User: The target is a Por secretion system C-terminal sorting domain-containing protein from Dokdonia, possibly just one domain of it.

Target: MKKQLFFITCISLMVSQSVFAQFPVLFEGEWKLELLTIDGEDFVPPMNDEVEMIGLVFEEESEGIPPVFDTYVCNGFFGFLSFQEETGMLPSFSFDEYSMTLIECDLSENSVFENLYFNFYLNGIEDVFEYDIIYLGNAPTLSVYNTNGDAAFYGNPFLSLRDNTLPSFSIYPNPVQSQLYIETDSQEDYTITVFDIQGRMLITTSKEALGINSIDVQHWKSGLYFLRIEDQKGKVTAKRFLKN

Starting minibinder: GKETVEFEYKSKKGYRLNLILTYDEDDDDDIEVEFLLEDKDGDEIEIDDDNVEVDREDPDEITIRFNDDIKAIIDIKNPKKYKLQVERKKSLLV

Modelled complex:
Amino acid sequence: MKKQLFFITCISLMVSQSVFAQFPVLFEGEWKLELLTIDGEDFVPPMNDEVEMIGLVFEEESEGIPPVFDTYVCNGFFGFLSFQEETGMLPSFSFDEYSMTLIECDLSENSVFENLYFNFYLNGIEDVFEYDIIYLGNAPTLSVYNTNGDAAFYGNPFLSLRDNTLPSFSIYPNPVQSQLYIETDSQEDYTITVFDIQGRMLITTSKEALGINSIDVQHWKSGLYFLRIEDQKGKVTAKRFLKN
Amino acid sequence: GKETVEFEYKSKKGYRLNLILTYDEDDDDDIEVEFLLEDKDGDEIEIDDDNVEVDREDPDEITIRFNDDIKAIIDIKNPKKYKLQVERKKSLLV
């Protein structure tokens, strides 16, 4: 009888339950892809008329349905997951099965990025994906790693893009090599705090509303950075940039 | 108008389904399906085409029953986010 094998398997799963089982935020909202790192090169997702945002949703196991992985660019990539919470490691998941649509994007730049993004998962489809959640203030971020050392970085699943309580801020260029410029139609001074991907605060500076403001990032390591912009009333918004 | 979408599916055990769905947004009875079902070694799993059943009792969902053991369920509610799931009897696809 195969009952003894099931019992042994269940005991192994119970022993390997991870300290990170308390990341319920993974299953809440829609994570927004912000950066893909493949072979040490960073790729920023496109934003255009066809692709406004690349989302990722995880759903918990429910009524005999395994946990769900659901992401898209032009095509959909959908799968059922097993979560594997190995001792001494980040929490992880693996795919039990997947499906995807096979259409051509209207814009070739979207097809190029989709190929990179879906292959980040497909190239590791037989392996595990480790993940980590780091809070930047009250804004969670998700990092997903494959066994090739590649990574996908996702932003706050609760962020409303319709926050109109703050003046318009633009940062450029993105990607940036040396000088990051900040433009605003604000009449008030503001404070910028910059964080790296691990949530470490790098700089806090106050900026005058008039004129062109900039931050020298010439000597910063290549990678993704987050800006927290706070006005004098304590209202906060976040921006992201890629340092080359 | 007619809509066509192609899917690729792979199970953990290596079974594969490639499926092309053509359906009409305005005619629930106008559904065409082309498919190829393969085992982990790439060998075609034989399906009697005369026994394949297709239904759209829910206007947002198309079900394709290949036999008593295998069916595909396609969510067509949002044409920008089609989803395909495959349901299998445990003893045949494990």
């Amino acid at each position: 009888m195969k009952k003894q094998l099931f019992f042994i398997t269940c005991i192994s799963l119970m022993v390997s339950q991870s300290v990170f089982a308390q990341f319920p935020v993974l299953f809440e909202g829609e994570w927004k892809l912000e950066l893909l790192t493949i072979d040490g090169e960073d790729f920023v997702p496109p934003m255009n008329d066809e692709v406004e945002m690349i989302g990722l949703v995880f759903e918990e196991e429910s009524e005999g349905i395994p946990p769900v992985f659901d992401t898209y660019v032009c095509n959909g990539f959908f799968g059922f997951l097993s979560f594997q919470e190995e001792t001494g490691m980040l929490p992880s998941f693996s795919f039990d099965e997947y499906s995807m649509t096979l259409i051509e994007c209207d814009l070739s730049e979207n097809s190029v990025f989709e190929n990179l993004y879906f292959n980040f998962y497909l190239n590791g489809i037989e392996d595990v994906f480790e993940y980590d959640i780091i809070y930047l203030g009250n804004a969670p971020t998700l990092s997903v790693y494959n066994t090739n050392g590649d990574a996908a970085f996702y932003g706050n699943p609760f962020l409303s893009l319709r926050d109109n309580t703050l003046p318009s801020f633009s940062i450029y260029p993105n990607p940036v090599q040396s000088q990051l410029y900040i433009e605003t139609d604000s009449q008030e001074d503001y404070t910028i705090t910059v964080f790296d991907i691990q949530g470490r605060m790098l700089i806090t500076t106050s900026k005058e509303a008039l004129g062109i403001n900039s931050i020298d990032v010439q000597h910063w390591k290549s990678g993704l950075y987050f800006l927290r912009i706070e006005d004098q009333k304590g209202k906060v918004t976040a921006k992201r940039f890629l340092k080359n | 108008g007619k809509e066509t979408v192609e899917f690729e599916y792979k199970s953990k055990k290596g079974y594969r389904l490639n499926l092309i769905l053509t359906y009409d947004e305005d005619d629930d009875d106008d559904i065409e399906v082309e498919f190829l079902l393969e085992d982990k070694d790439g060998d075609e799993i034989e399906i009697d085409d005369d026994n394949v059943e297709v239904d759209r009792e829910d206007p947002d969902e198309i079900t394709i029953r290949f036999n008593d053991d295998i069916k595909a369920i396609i969510d067509i509610k949002n044409p920008k986010k089609y989803k395909l799931q495959v349901e299998r009897k445990k003893s045949l696809l494990v």

Where does the binder sit?

Reply: All structures and binding outcomes here are computed predictions, not measurements. The binder's first strand pairs, backbone to backbone, with the target stretch from D96 to L102. Its seventh strand and the preceding loop cover target S99 and the aromatic residues Y72, F78 and F80. Each trial modifies the best design so far, called the parent sequence.

User: What does Y82→A do?

Reply: Binder Y82, in that loop, only grazes target T101. Predicted binding is greatly improved, and this becomes the parent sequence. A82 also just grazes T101, but binder K80 gains a backbone hydrogen bond to T101 and contact with target I103, while binder K81 reaches target G76. Removing the ring probably lets the loop settle closer, outweighing the loss of binder Q85's contact with target F78 and binder R88's salt bridge to target E97.

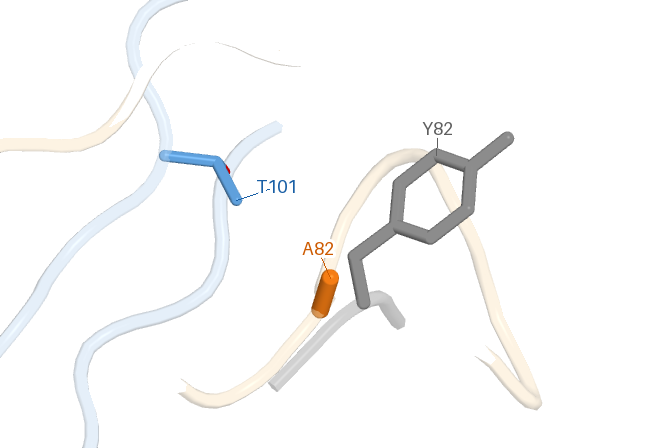
Y82→A beside target T101, with the old side chain gray, the new one orange and target residues blue. Each close-up shows one of several predicted models, with close polar atoms joined by dashes; a bond that most other predictions lack is treated as absent in the text.

User: And Q85→D?

Reply: Binder Q85, in the seventh strand, rests against target F80. The modelled interface deteriorates sharply, so Q85 stays. D85 still touches F80 but lies near target E97, suggesting charge repulsion. The R88 salt bridge returns, while the loop's newly gained contacts disappear.

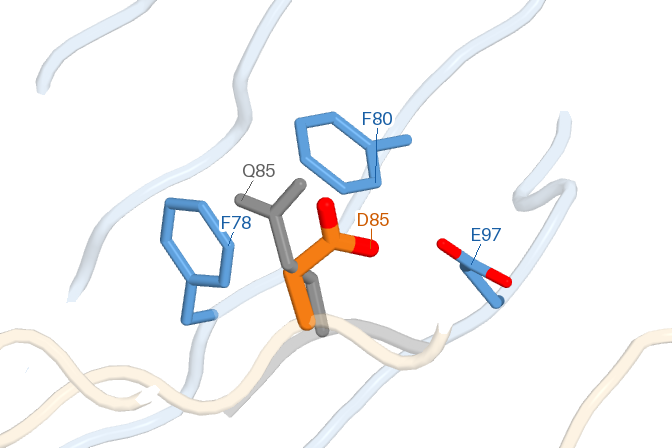
Q85→D with target F78, F80 and E97.

User: What about F7→M?

Reply: Binder F7, in the first strand, lies against target T101. Predicted binding is improved, and M7 joins the parent sequence. Methionine touches the same residue, so the contacts do not explain the gain; its flexible chain may simply fit better.

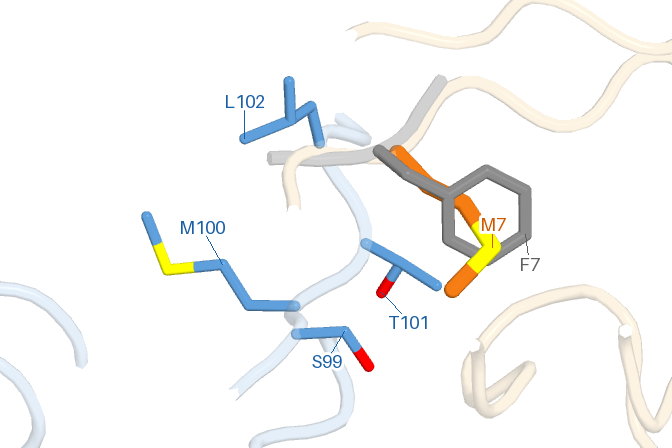
F7→M with target S99, M100, T101 and L102.

User: How does E8→L fare?

Reply: Binder E8 hydrogen-bonds to target Y98, pairs with the M100 backbone and touches M100 and L102. Predicted binding is essentially unchanged, so E8 remains. Leucine trades the Y98 hydrogen bond for nonpolar contact and keeps the rest, plausibly an even exchange.

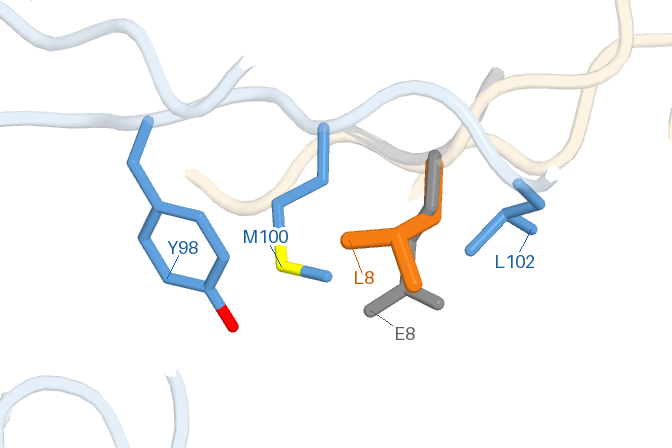
E8→L with target Y98, M100 and L102.

User: What happens with E8→Y + K10→R + A82→L?

Reply: Binder E8 meets target Y98, M100 and L102; binder K10 pairs with and touches Y98; binder A82 skims target T101. Predicted binding is greatly reduced, and none is kept. Y8 and R10 preserve the strand pairing, R10 forms a salt bridge with target E126, and binder V5 touches T101. However, the loop loses its hold on target T101, I103 and G76. Renewed bulk at position 82 could explain that, though this trial does not isolate it.

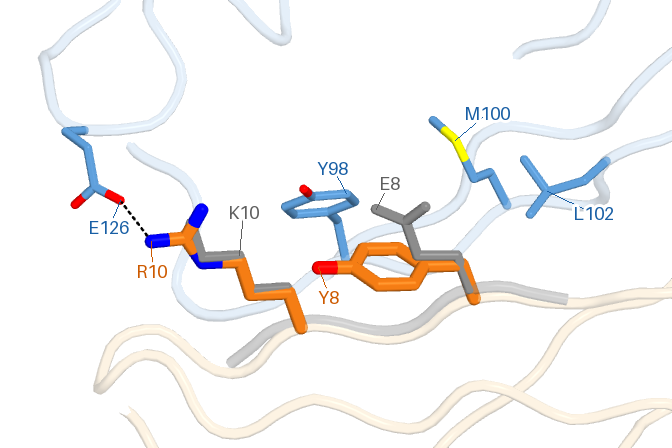
E8→Y and K10→R with target Y98, M100, L102 and E126.

User: And K10→L alone?

Reply: Binder K10 lies along target Y98, their backbones hydrogen-bonded. The replacement leaves predicted binding about unchanged and is not adopted. Leucine keeps both interactions, suggesting the positive charge is dispensable.

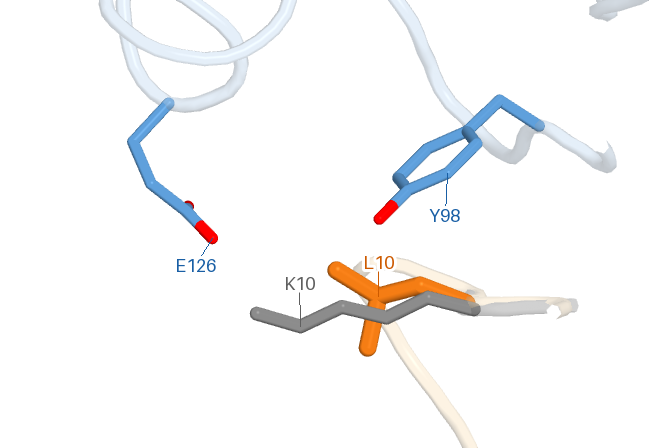
K10→L with target Y98 and E126.

User: What comes of M7→T + S11→V + K81→M?

Reply: Binder M7 touches target T101, binder S11 brushes target D96 and E97, and binder K81 leans on target Y72 and G76. The modelled interface deteriorates severely, and the parent sequence stands. The variant cannot be placed reliably, so no contacts reveal which replacement is responsible.

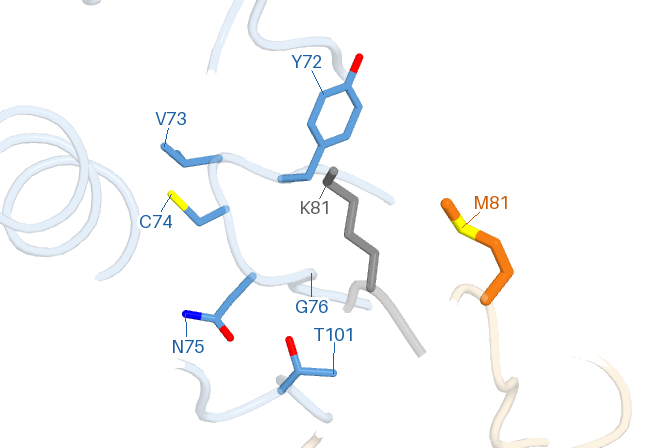
K81→M, overlaid on the parent's pose, with target Y72 through G76 and T101.

User: What does K10→V give?

Reply: Binder K10 again starts with its backbone bond and side-chain contact to target Y98. Predicted binding is effectively unchanged, so lysine stays. Valine preserves both, although binder E8 loses touch with target L102. Backbone pairing seems to matter more here than side-chain identity.

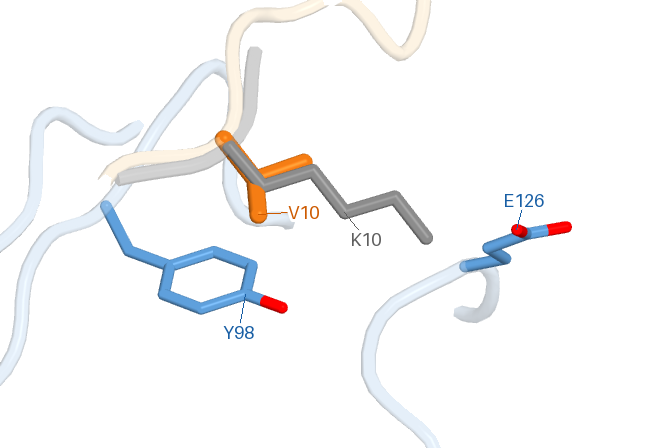
K10→V with target Y98 and E126.

User: How about E6→P + E8→K + L84→Q?

Reply: Binder E6 pairs with and touches target L102, binder E8 spans target Y98, M100 and L102, and binder L84 sits against target S99. There is a large reduction in predicted binding, and the set is dropped. The backbone bonds survive and binder V5 reaches target T101, but K8 and Q84 lose their predecessors' side-chain contacts. Those losses are plausible causes, though their effects cannot be separated.

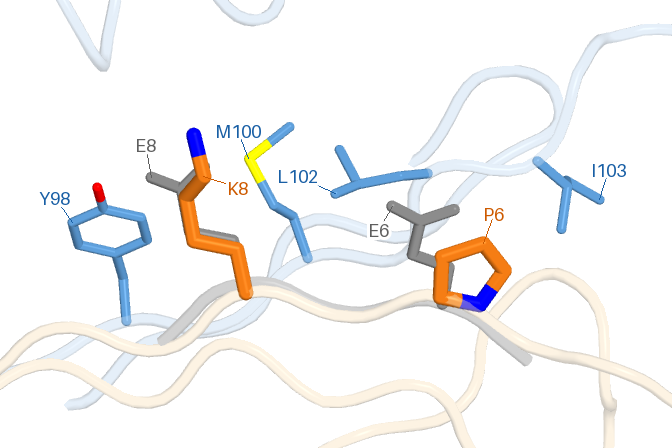
E8→K and E6→P, with the old binder overlaid on the new pose, beside target Y98, M100, L102 and I103.

User: And E6→L?

Reply: Binder E6 holds one end of the strand pairing, at target L102. Predicted binding is strongly reduced, so E6 is retained. No dependable bound arrangement emerges, leaving the cause unclear. A nonpolar neighbour on the target evidently does not guarantee that leucine will suit.

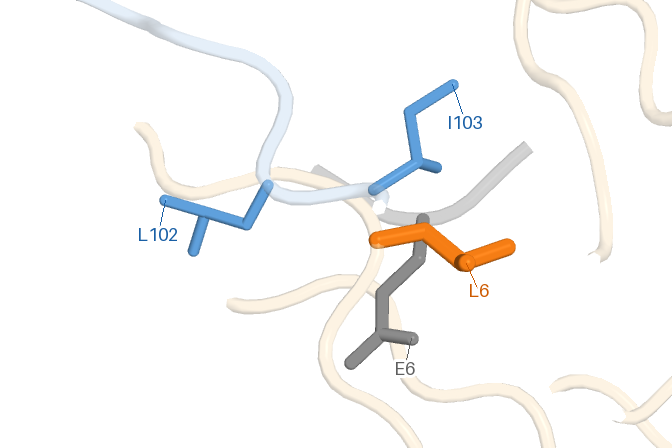
E6→L with target L102 and I103.

User: What follows from K10→Q + S11→N + K81→R?

Reply: Binder K10 meets target Y98, binder S11 hardly reaches target D96 and E97, and binder K81 contacts target Y72 and G76. The modelled interface improves, and all three enter the parent sequence. Q10 keeps the Y98 interactions, and N11 settles against E97. R81 adds contact with target N75 and hydrogen bonds to the backbone of target V73 and C74. Binder M7 and E8 also nestle against target M100 and Y98, respectively. Arginine's guanidinium group suits backbone carbonyls and may contribute, but the credit belongs to the set.

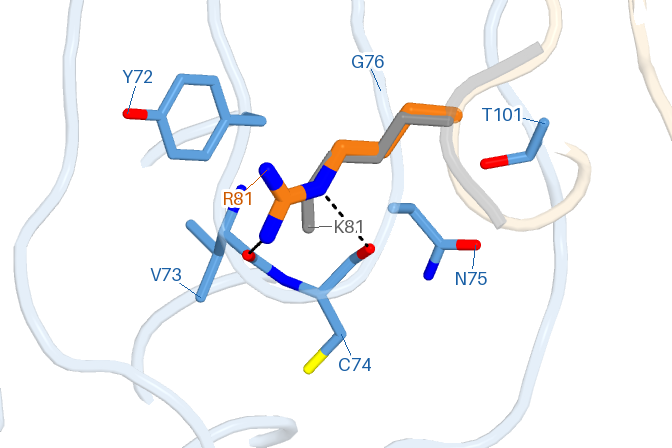
K81→R with target Y72 through G76 and T101.

User: What about E6→P + Q85→R + V94→N?

Reply: Binder E6 meets target L102 and binder Q85 meets target F80, while the binder's terminal V94 has no lasting contact. With predicted binding roughly unchanged, the parent sequence stays. P6 and R85 keep those contacts, and N94 remains free. Binder V5 gains target T101 as binder M7 loses target M100. Proline can still accept a backbone hydrogen bond, which may explain its tolerance and points toward E8→K or L84→Q in the earlier loss.

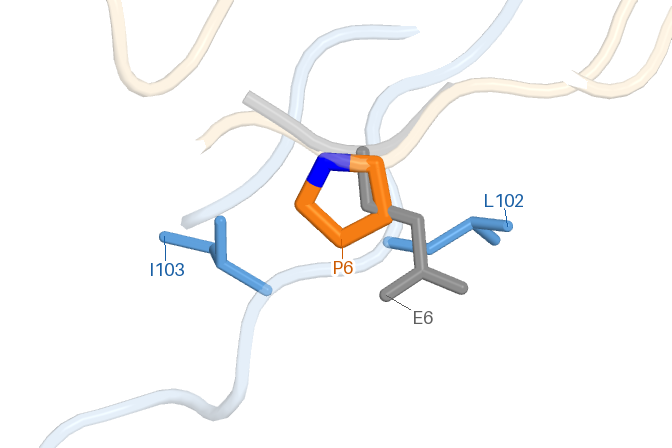
E6→P with target L102 and I103.

User: How does E8→L behave in this parent sequence?

Reply: Binder E8 now lies against target Y98, M100 and L102, still hydrogen-bonded to Y98. Once more predicted binding is about unchanged, and leucine is not kept. L8 covers the same residues without that bond, while binder M7 loses target M100 and binder R81 loses its bond to target C74. Covering this patch may matter more than charge.

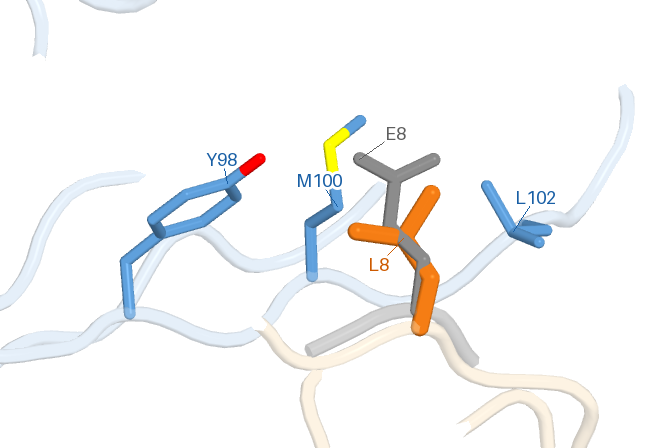
E8→L with target Y98, M100 and L102.

User: And L92→V?

Reply: Binder L92, in the tail, makes no persistent target contact. Predicted binding is practically unchanged, and L92 stays. Valine makes none either, which probably explains the result, although binder M7's contact with target M100 lapses.

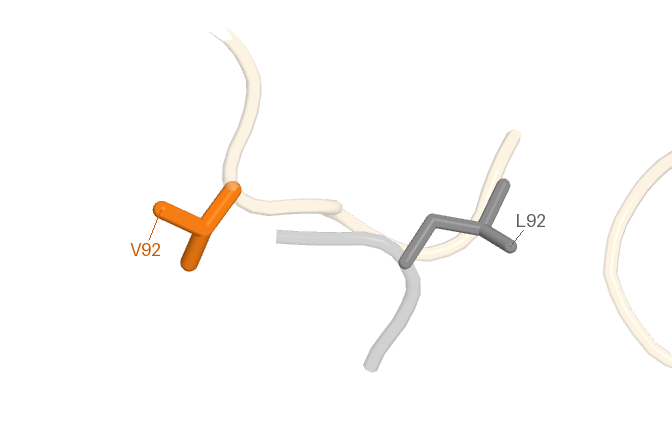
L92→V, with the old binder overlaid on the new pose and no target residue near enough to draw.

User: What does E6→G + A82→M + L84→E do?

Reply: Binder E6 pairs with target L102, binder A82 grazes target T101, and binder L84 touches and hydrogen-bonds to target S99. The modelled interface deteriorates greatly, so none carries forward. There is no trustworthy placement to inspect. Glycine might loosen the strand, methionine crowd the loop, or glutamate spoil a close contact, but each is conjecture.

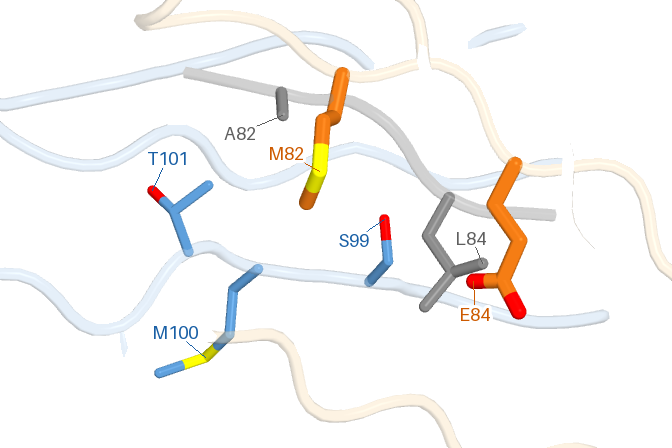
L84→E and A82→M, overlaid on the parent's pose, with target S99, M100 and T101.

User: And Q85→R by itself?

Reply: Binder Q85 rests on target F80. Predicted binding is about unchanged, so glutamine stays. Arginine keeps that contact without forming a salt bridge to target E97. Both long side chains presumably reach the ring while avoiding the repulsion suspected for aspartate.

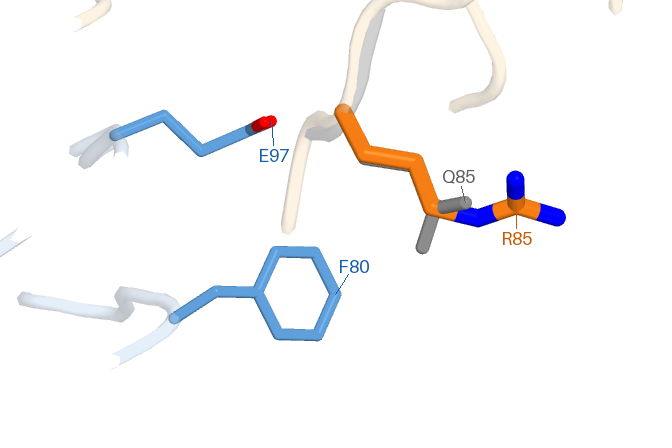
Q85→R with target F80 and E97.

User: Which design comes out best overall?

Reply: The one carrying F7→M + K10→Q + S11→N + K81→R + Y82→A. Its predicted binding is greatly improved over the start, and its interface is modelled with confidence.

Final sequence: GKETVEMEYQNKKGYRLNLILTYDEDDDDDIEVEFLLEDKDGDEIEIDDDNVEVDREDPDEITIRFNDDIKAIIDIKNPKRAKLQVERKKSLLV

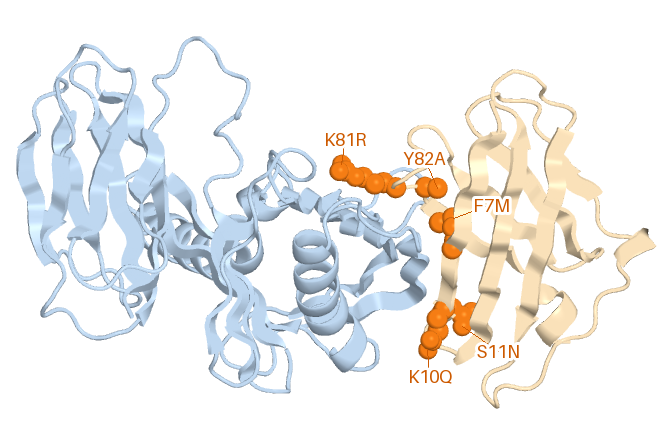
The final complex, with the target pale blue, the binder pale orange and side chains that differ from the start as orange spheres.

User: What does this target want from a binder?

Reply: The predictions favor a strand whose positions 6, 8, 10 and 12 pair with the backbones of target L102, M100, Y98 and D96. On the binder, they favor glutamate at 6, with proline apparently tolerated, methionine over phenylalanine at 7, and glutamate or leucine at 8. Position 10 accepts varied side chains. Binder Y9 and N11 meet target E97, and binder K12 forms a salt bridge with target D96.

They also favor small alanine at binder position 82, which seems to let K80 and residue 81 approach the target; arginine at 81 is part of a favorable combination. Binder K83 pairs its charge with target D70, L84 covers target S99, and glutamine or arginine at 85 covers target F80.

The predictions argue against leucine at 6, aspartate at 85 and bulk at 82. Lysine at 8 and polar residues at 84 are suspect, though only from combined replacements, as is the set M7→T + S11→V + K81→M.